The target is sporulation protein Cse60 from Bacillaceae, or possibly one domain of it. The binder, an antibody Fv, meets it where a helix lies beside a set of strands and runs into a loop.

Target sequence: MYEAKGFQSTDFAELIRIVNDFLGALEEGKLIDVKYNAVPLTVSMHTEYGVNPDTKYTAMIIIKK

Starting Fv: VH: EVQLVESGAEVKKPGSSVKVSCKASGYTFDDATIHWVRQAPGQGLEWMGGIFVFVDRTYYAQKFQGRVTITADESTSTAYMELSSLRSEDTAVYYCARHDIYDSGPLDVWGQGTTVTVSS VL: QSALTQPASVSGSLGQSVTISCTGTSSNFGGDNRLSWYQQHPGKAPNLMIYETKRQSGVSNRFSGSKSGNTASLTISGLQAEDEADYYCSSSKYAINVVFGGGTKLTVL

Modelled complex:
């Protein structure tokens, strides 16, 4: 049986860390595919104290259970 | 609210076994690793092992291989740690702790601890 | 033990800053290893404060973490009485192989 797990972050390095932690815990041969996408956020907003991120990074990991 | 609630204190004799439970609530149980960490009186934290519930895969610290068994029951959202061949130096507080697969950092939620006393 | 090395104790006065060190080796600090810091008050479970350099939700910005080579540091500024606790560094690889430091008792004078 196949299952997908989705992950997201506005910080690319953070997404990679999350994905690697998940993959590192899988048994060998269970990983089927990783689908990556970067999605532009349609509105940039400034807070009083900073700038909002303008990209959301996503990964969908397909596994055999 | 995410919680881990452990079973009550135990007093055991040397050579016996103890099984501590850790009931989880407030999150999807199989989307985490559950770890077991002990702390002897006046001592530091010592990792014993864990279970990645999603794929039912266990990991054991080398020191405890052969004496510890970690399991999970998804239907009751409960993890278990069983330590066999108990000795007085196994007297400690036994914690369960969670690592959420979605980015909460390791051991972000802890149980309250279970005191196990081994005495003759 | 090949655990992470921490000083047994540190102390500081109210309102001052202290730094707690954690020294590892290339095998437990390098590559895919991830660093975290825990605070433990007497009789309580440990509490995750910092994962890598990211403060956890609800943790005061008085706490900060850094890492250089095989040494990591937890810095606590504006010391308060409630900061008196034991502090542990920890290293993990893929969040499944966890090693703790020996712990540091912080005394607030």
């Amino acid at each position: 049986m196949y299952e997908a797990k989705g992950f997201q972050s506005t910080d690319f390095a953070e997404l990679i860390r999350i994905v690697n932690d998940f993959l590192g815990a899988l048994e060998e041969g269970k990983l089927i595919d990783v689908k990556y996408n970067a999605v532009p956020l349609t509105v940039s907003m400034h807070t009083e104290y900073g700038v909002n991120p303008d990209t959301k990074y996503t990964a969908m990991i397909i596994i055999k259970k | 609210e995410v919680q881990l609630v452990e079973s009550g204190a135990e007093v055991k004799k040397p050579g016996s076994s103890v099984k501590v439970s850790c009931k989880a609530s407030g999150y999807t149980f199989d989307d985490a690793t559950i770890h077991w960490v002990r702390q002897a009186p006046g001592q530091g934290l010592e990792w014993m092992g864990g279970i990645f519930v999603f794929v039912d895969r266990t990991y054991y610290a080398q020191k405890f291989q052969g004496r510890v068994t970690i399991t999970a029951d998804e239907s009751t959202s409960t993890a278990y740690m069983e330590l066999s061949s108990l000795r007085s130096e196994d007297t400690a507080v036994y914690y369960c702790a969670r690592h959420d697969i979605y980015d909460s950092g390791p051991l972000d939620v802890w149980g309250q601890g279970t005191t196990v006393t081994v005495s003759s | 033990q090949s655990a992470l090395t921490q000083p047994a104790s540190v102390s500081g006065s109210l309102g001052q800053s202290v730094t707690i060190s954690c020294t590892g080796t290339s095998s437990n600090f390098g590559g895919d290893n991830r660093l975290s810091w825990y605070q433990q008050h007497p009789g309580k479970a440990p509490n995750l404060m910092i994962y890598e350099t990211k403060r956890q939700s609800g943790v005061s910005n008085r706490f900060s973490g850094s890492k250089s080579g095989n040494t990591a540091s937890l810095t606590i500024s504006g010391l308060q009485a409630e900061d008196e606790a034991d502090y542990y560094c920890s290293s993990s690889k893929y969040a499944i192989n966890v090693v703790f430091g020996g712990g540091t008792k912080l005394t607030v004078l």

The helix presents the charged residues E14, R17 and D21 alongside the nonpolar I18, F22 and A25. L26 and E27 follow in the loop, while the strands supply E3, K5, F7 and I63. Target residues carry no prefix; binder residues carry H: or L: for the heavy or light chain, numbered sequentially along each.

Each variant makes one substitution in the working design, the best sequence so far. None of these antibodies has been made or assayed, so all structures and outcomes are computed.

## Variant 1: H:D103→P

H:D103→P may leave the binder about as potent as the starting design. The aspartate, in CDR-H3, only grazes I18. Proline removes a charge and restricts the backbone, but this variant cannot be placed reliably on the target, so its contacts are unknown. The aspartate stays.

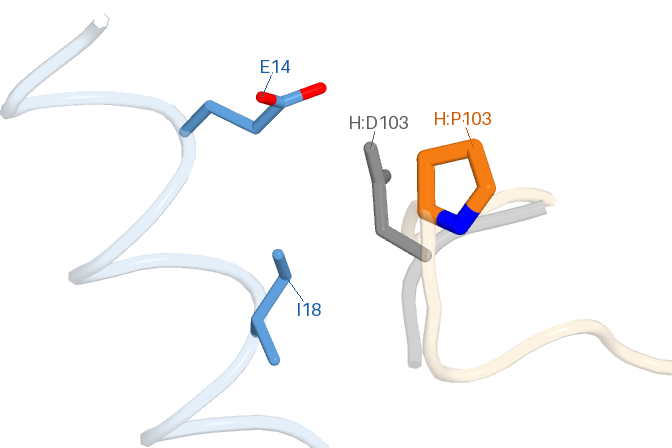
H:D103→P near E14 and I18, with the old side chain in gray, the new one in orange and target residues in blue. Throughout, dashed lines are the polar contacts of just the one model drawn; the text follows the consensus of the predictions, so the two can differ.

## Variant 2: L:Y94→G

The takeaway for L:Y94→G is that predicted binding holds steady. This CDR-L3 tyrosine rests against G24 on the helix, and glycine removes its side chain altogether. The ring may therefore contribute little, though the new complex is too uncertain to interpret. The working design is unchanged.

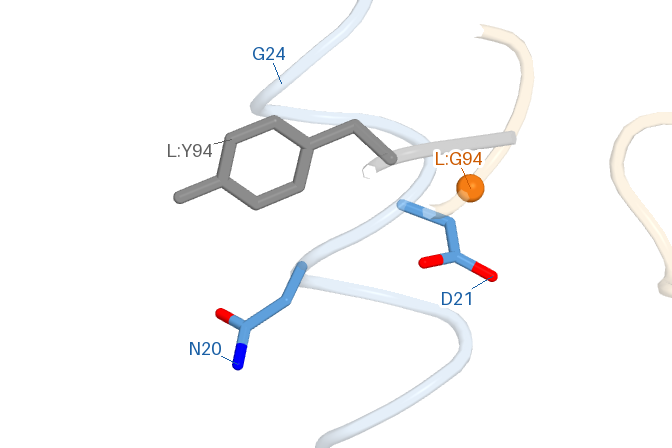
L:Y94→G beside N20, D21 and G24.

## Variant 3: H:D103→T

The prediction flags H:D103→T as probably tighter than the working design. Aspartate brushes I18, while threonine brushes both I18 and D21. Elsewhere, H:V55 comes to rest against L26.

Removing a negative charge near the acidic E14 and D21 could help, but proline removes it too and brings no gain. Threonine may offer neutrality without proline's backbone constraint, although such light contacts cannot settle the matter. H:T103 is carried forward.

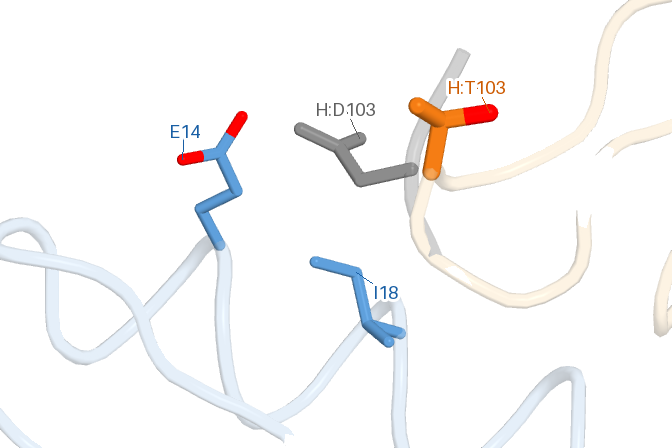
H:D103→T with E14 and I18 of the target helix.

## Variant 4: H:Y102→N

If you make H:Y102→N, predicted binding goes up sharply. The CDR-H3 tyrosine lies against F7, whereas asparagine forms a hydrogen bond to K5. The surroundings shift too: H:I101 moves from F22 to K5, H:V55 gains F22, and packing is lost between H:F54 and K65 and between H:R57 and L26.

A small, neutral amide may suit the strand surface better than a bulky ring, letting nearby residues settle differently. H:N102 joins the working design.

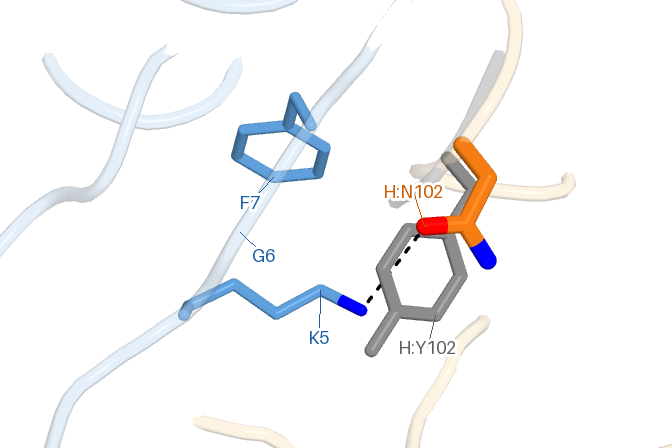
H:Y102→N next to K5, G6 and F7.

## Variant 5: H:S104→W

H:S104→W is predicted to weaken binding greatly. Serine in this CDR-H3 position sits against R17. Tryptophan instead spreads across I18, D21, F22 and A25, and H:V55 loses its contact with F22.

Touching more of the target need not mean fitting it better: the large indole probably finds room only by disturbing how the binder sits. Serine is retained.

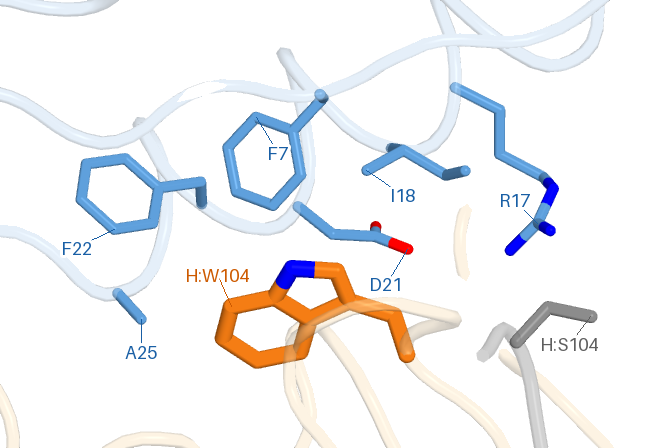
H:S104→W among F7, R17, I18, D21, F22 and A25, with the old binder superimposed on the new pose.

## Variant 6: H:V55→L

H:V55→L may render the binder more potent than the working design, according to the prediction. Valine in CDR-H2 contacts F22 and L26; leucine keeps both and adds A25. Its longer side chain plausibly fills this nonpolar patch more completely.

Meanwhile, H:S104 gains a hydrogen bond to R17, H:F54 leaves I63, and both H:I101 and H:N102 let go of K5. The asparagine's hydrogen bond thus seems dispensable. H:L55 is carried forward.

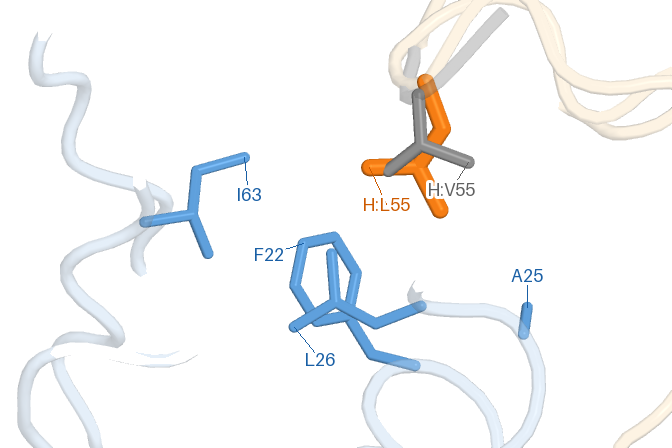
H:V55→L with F22, A25, L26 and I63.

## Variant 7: L:Y94→R

For L:Y94→R, the takeaway is that computed binding remains level. Tyrosine now lies against D21 and G24. Arginine keeps G24, contacts N20 and hydrogen-bonds to its backbone, while H:S104 gains hydrogen bonds to E14.

New polar contacts must repay the cost of shedding water, which may be why these bring no net benefit. The tyrosine stays.

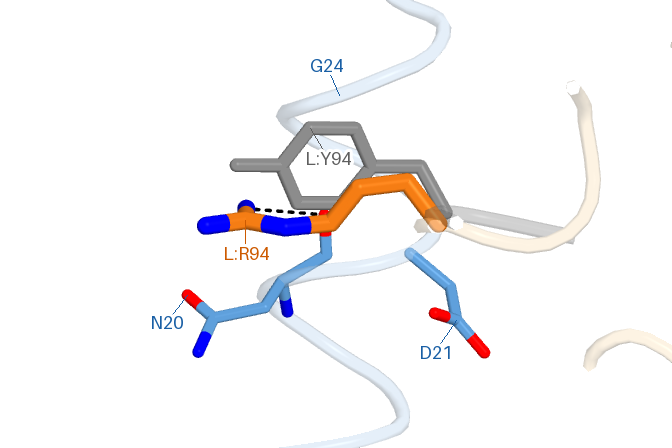
L:Y94→R alongside N20, D21 and G24.

## Variant 8: H:D31→E

H:D31→E is flagged as probably indistinguishable from the working design in predicted binding. This CDR-H1 residue forms a salt bridge with K5 whether it is aspartate or glutamate. The flexible lysine presumably accommodates the extra methylene. H:D31 is kept.

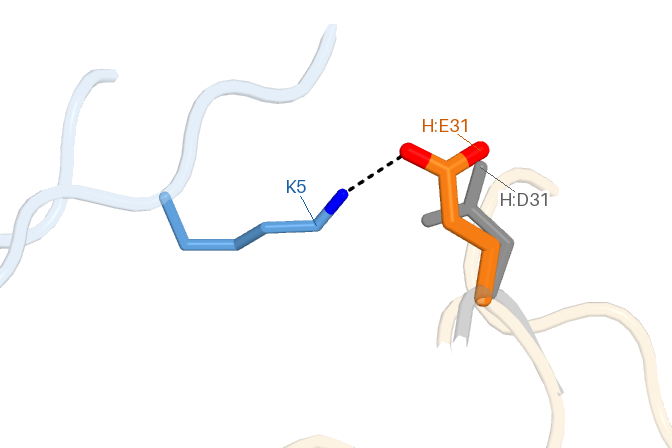
H:D31→E opposite K5.

## Variant 9: H:N102→D

Make H:N102→D, and expected binding goes down steeply. Asparagine lightly touches G6, F7 and I18, and aspartate still skims the last two. The hydrogen bond from H:S104 to R17 disappears.

These small changes do not explain so large a loss. Since the side chains are nearly the same shape, charge is the likelier cause: a carboxylate is costly to shield from water, and this one forms no salt bridge with K5. Asparagine remains.

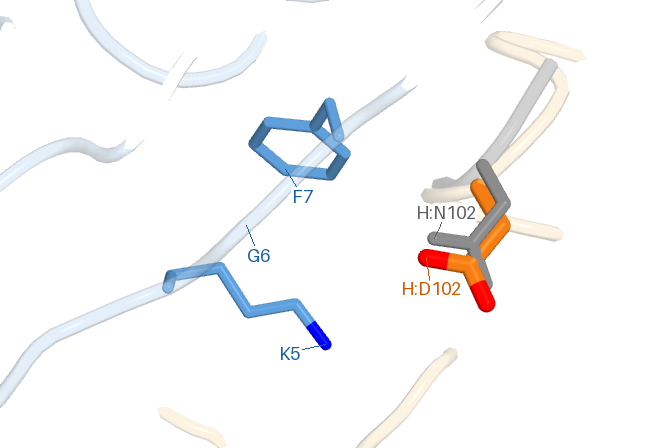
H:N102→D near the strand residues K5, G6 and F7.

## Variant 10: H:R57→H

In the calculations, H:R57→H weakens binding. The CDR-H2 arginine hydrogen-bonds to the backbone of A25 and L26 and lies against E27. Histidine preserves the A25 bond and the E27 contact but loses the bond to L26.

Arginine's reach and positive charge probably suit the end of this helix, with its exposed carbonyls and neighbouring glutamate. Histidine is shorter and mostly neutral, and it is not adopted.

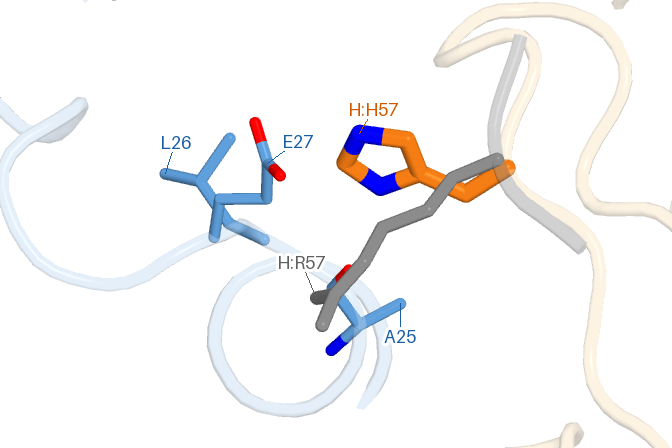
H:R57→H beside A25, L26 and E27.

## Variant 11: H:S104→R

H:S104→R is expected to render the binder far less potent than the working design. Serine both touches R17 and hydrogen-bonds to it, whereas arginine finds no lasting contact with the target. H:I101 regains F22, evidently without compensating.

Repulsion from R17 may contribute, but neutral tryptophan also fares badly here, so bulk is the simpler shared explanation. H:S104 stays.

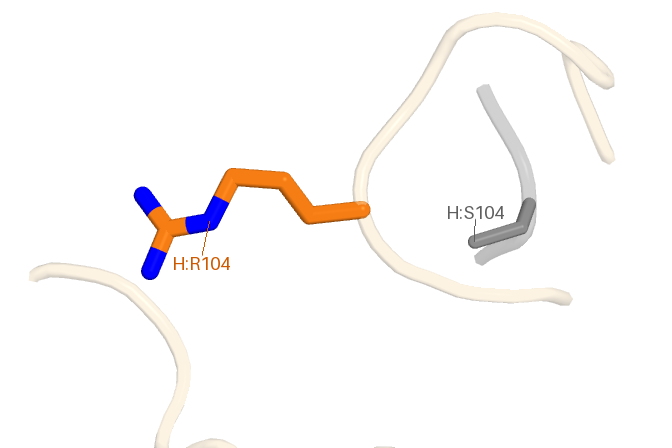
H:S104→R, with the old binder overlaid on the new pose and no target residue near enough to show.

## Variant 12: L:I96→V

The lesson of L:I96→V is that modelled binding holds steady. Isoleucine in CDR-L3 rests on A25, which the shorter valine hardly reaches. The hydrogen bond between H:S104 and R17 is also lost, suggesting that neither interaction is decisive. The working design keeps isoleucine.

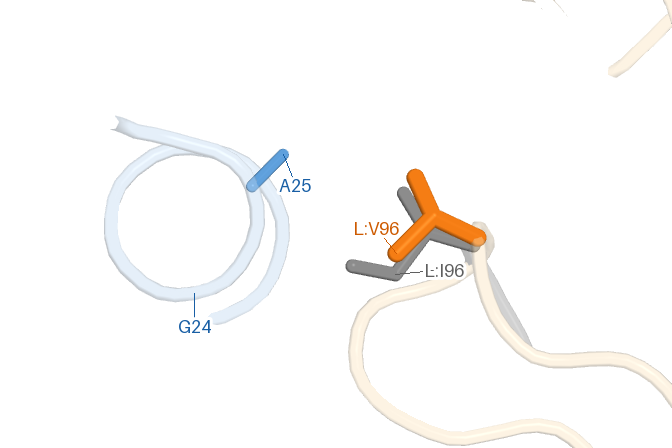
L:I96→V next to G24 and A25.

## Variant 13: L:R34→Q

The prediction marks L:R34→Q as probably no tighter or looser than the working design. This CDR-L1 arginine forms a salt bridge with D21 while lying against R17. Glutamine gives up the bridge and only grazes R17, and H:S104 loses its hydrogen bond to R17.

Arginine's attraction to D21 may be offset by repulsion from R17, so removing the charge would cost little. L:R34 is retained.

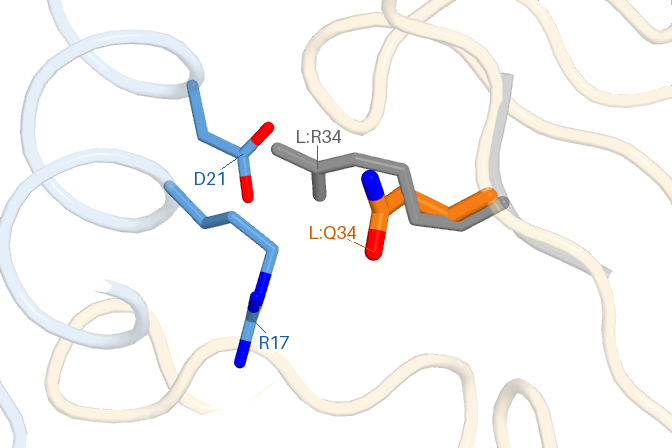
L:R34→Q with R17 and D21.

## Variant 14: L:R34→Y

If you make L:R34→Y, predicted binding stays put. In place of arginine's salt bridge, tyrosine hydrogen-bonds to D21 and to the backbone of R17, and it lies against both residues. The bond from H:S104 to R17 again drops out. This looks like an even exchange of interactions, and the substitution is not carried forward.

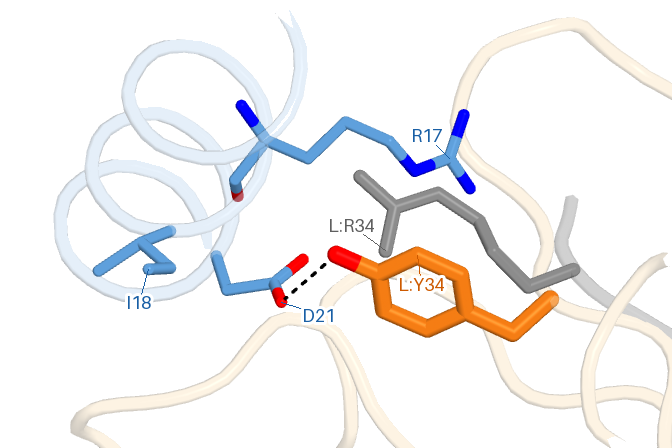
L:R34→Y near R17, I18 and D21.

## Variant 15: H:I101→Y

H:I101→Y is computed to weaken binding severely. Isoleucine in CDR-H3 sits against F7; tyrosine keeps that contact and extends to D21. H:F54 regains I63, but H:S104 loses both its packing and its hydrogen bond with R17.

Losing that bond alone is tolerated in other variants. More likely, the larger ring crowds the space between strand and helix and unseats the loop. Isoleucine stays.

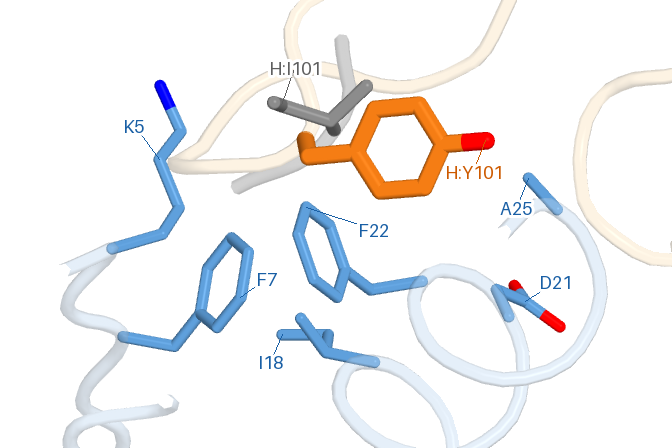
H:I101→Y among K5, F7, I18, D21, F22 and A25.

## Variant 16: L:Y51→R

L:Y51→R is expected to leave the binder about as potent as the working design. This framework tyrosine just skims R17, and arginine makes no persistent target contact. The position seems too peripheral to matter much, and the tyrosine is kept.

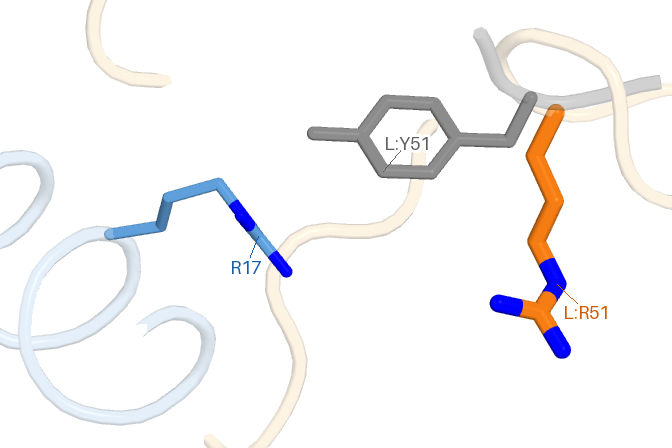
L:Y51→R with the target's R17.

## Variant 17: L:R34→I

The takeaway for L:R34→I is that predicted binding is essentially unchanged. Isoleucine still lies against R17 but cannot form the salt bridge with D21. The hydrogen bonds from H:S104 to R17 and from H:R57 to the L26 backbone also disappear.

That last loss suggests that the penalty for H:R57→H involves more than one missing bond. The working design keeps L:R34.

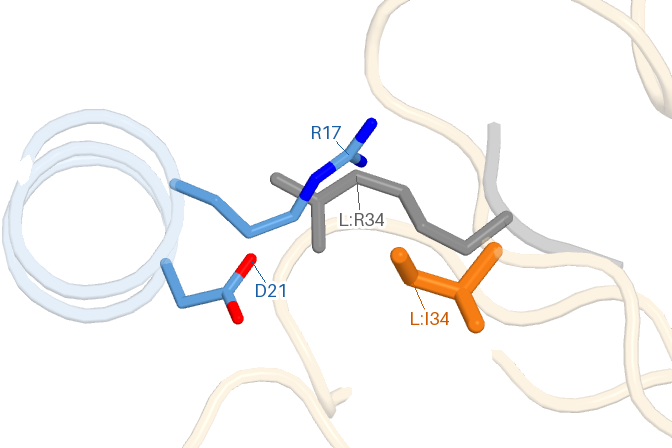
L:R34→I beside R17 and D21.

## What this target wants

The best design combines H:D103→T, H:Y102→N and H:V55→L, and it is predicted to bind far better than the start.

Final Fv: VH: EVQLVESGAEVKKPGSSVKVSCKASGYTFDDATIHWVRQAPGQGLEWMGGIFVFLDRTYYAQKFQGRVTITADESTSTAYMELSSLRSEDTAVYYCARHDINTSGPLDVWGQGTTVTVSS VL: QSALTQPASVSGSLGQSVTISCTGTSSNFGGDNRLSWYQQHPGKAPNLMIYETKRQSGVSNRFSGSKSGNTASLTISGLQAEDEADYYCSSSKYAINVVFGGGTKLTVL

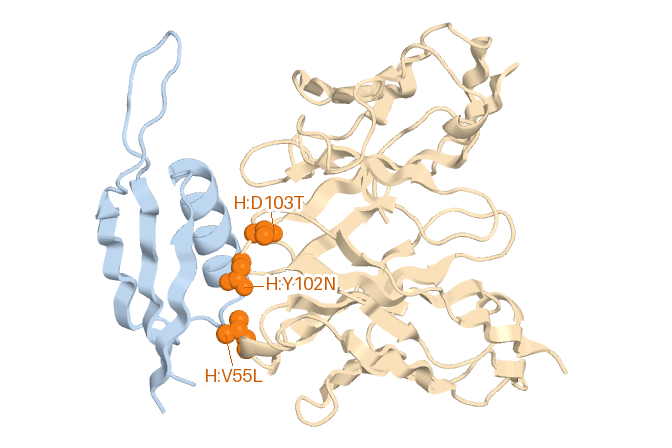
The final complex, with the target in pale blue, the binder in pale orange and side chains that differ from the start as orange spheres.

The predictions favor an interface carried by CDR-H2 and CDR-H3. In CDR-H2, nonpolar side chains cover the patch around F22, A25 and L26, with leucine preferred to valine at H:55. The aromatic H:F52 and H:F54 share this surface, though no variant probes them. H:R57 and H:Y59 hydrogen-bond to the backbone at the helix end, where the long, positive arginine does better than histidine. In CDR-H1, either acidic residue at H:31 pairs with K5.

In CDR-H3, the predictions favor compact, uncharged side chains: isoleucine at H:101 against F7, asparagine at H:102, threonine at H:103 and serine at H:104 beside R17. They argue most strongly against tyrosine at H:101 or H:102, aspartate at H:102, and tryptophan or arginine at H:104.

The light chain appears tolerant, since none of the substitutions at L:34, L:51, L:94 or L:96 shifts predicted binding appreciably. On this target, the modelled gains seem to depend more on the size and charge of heavy-chain side chains than on extra hydrogen bonds around the rim.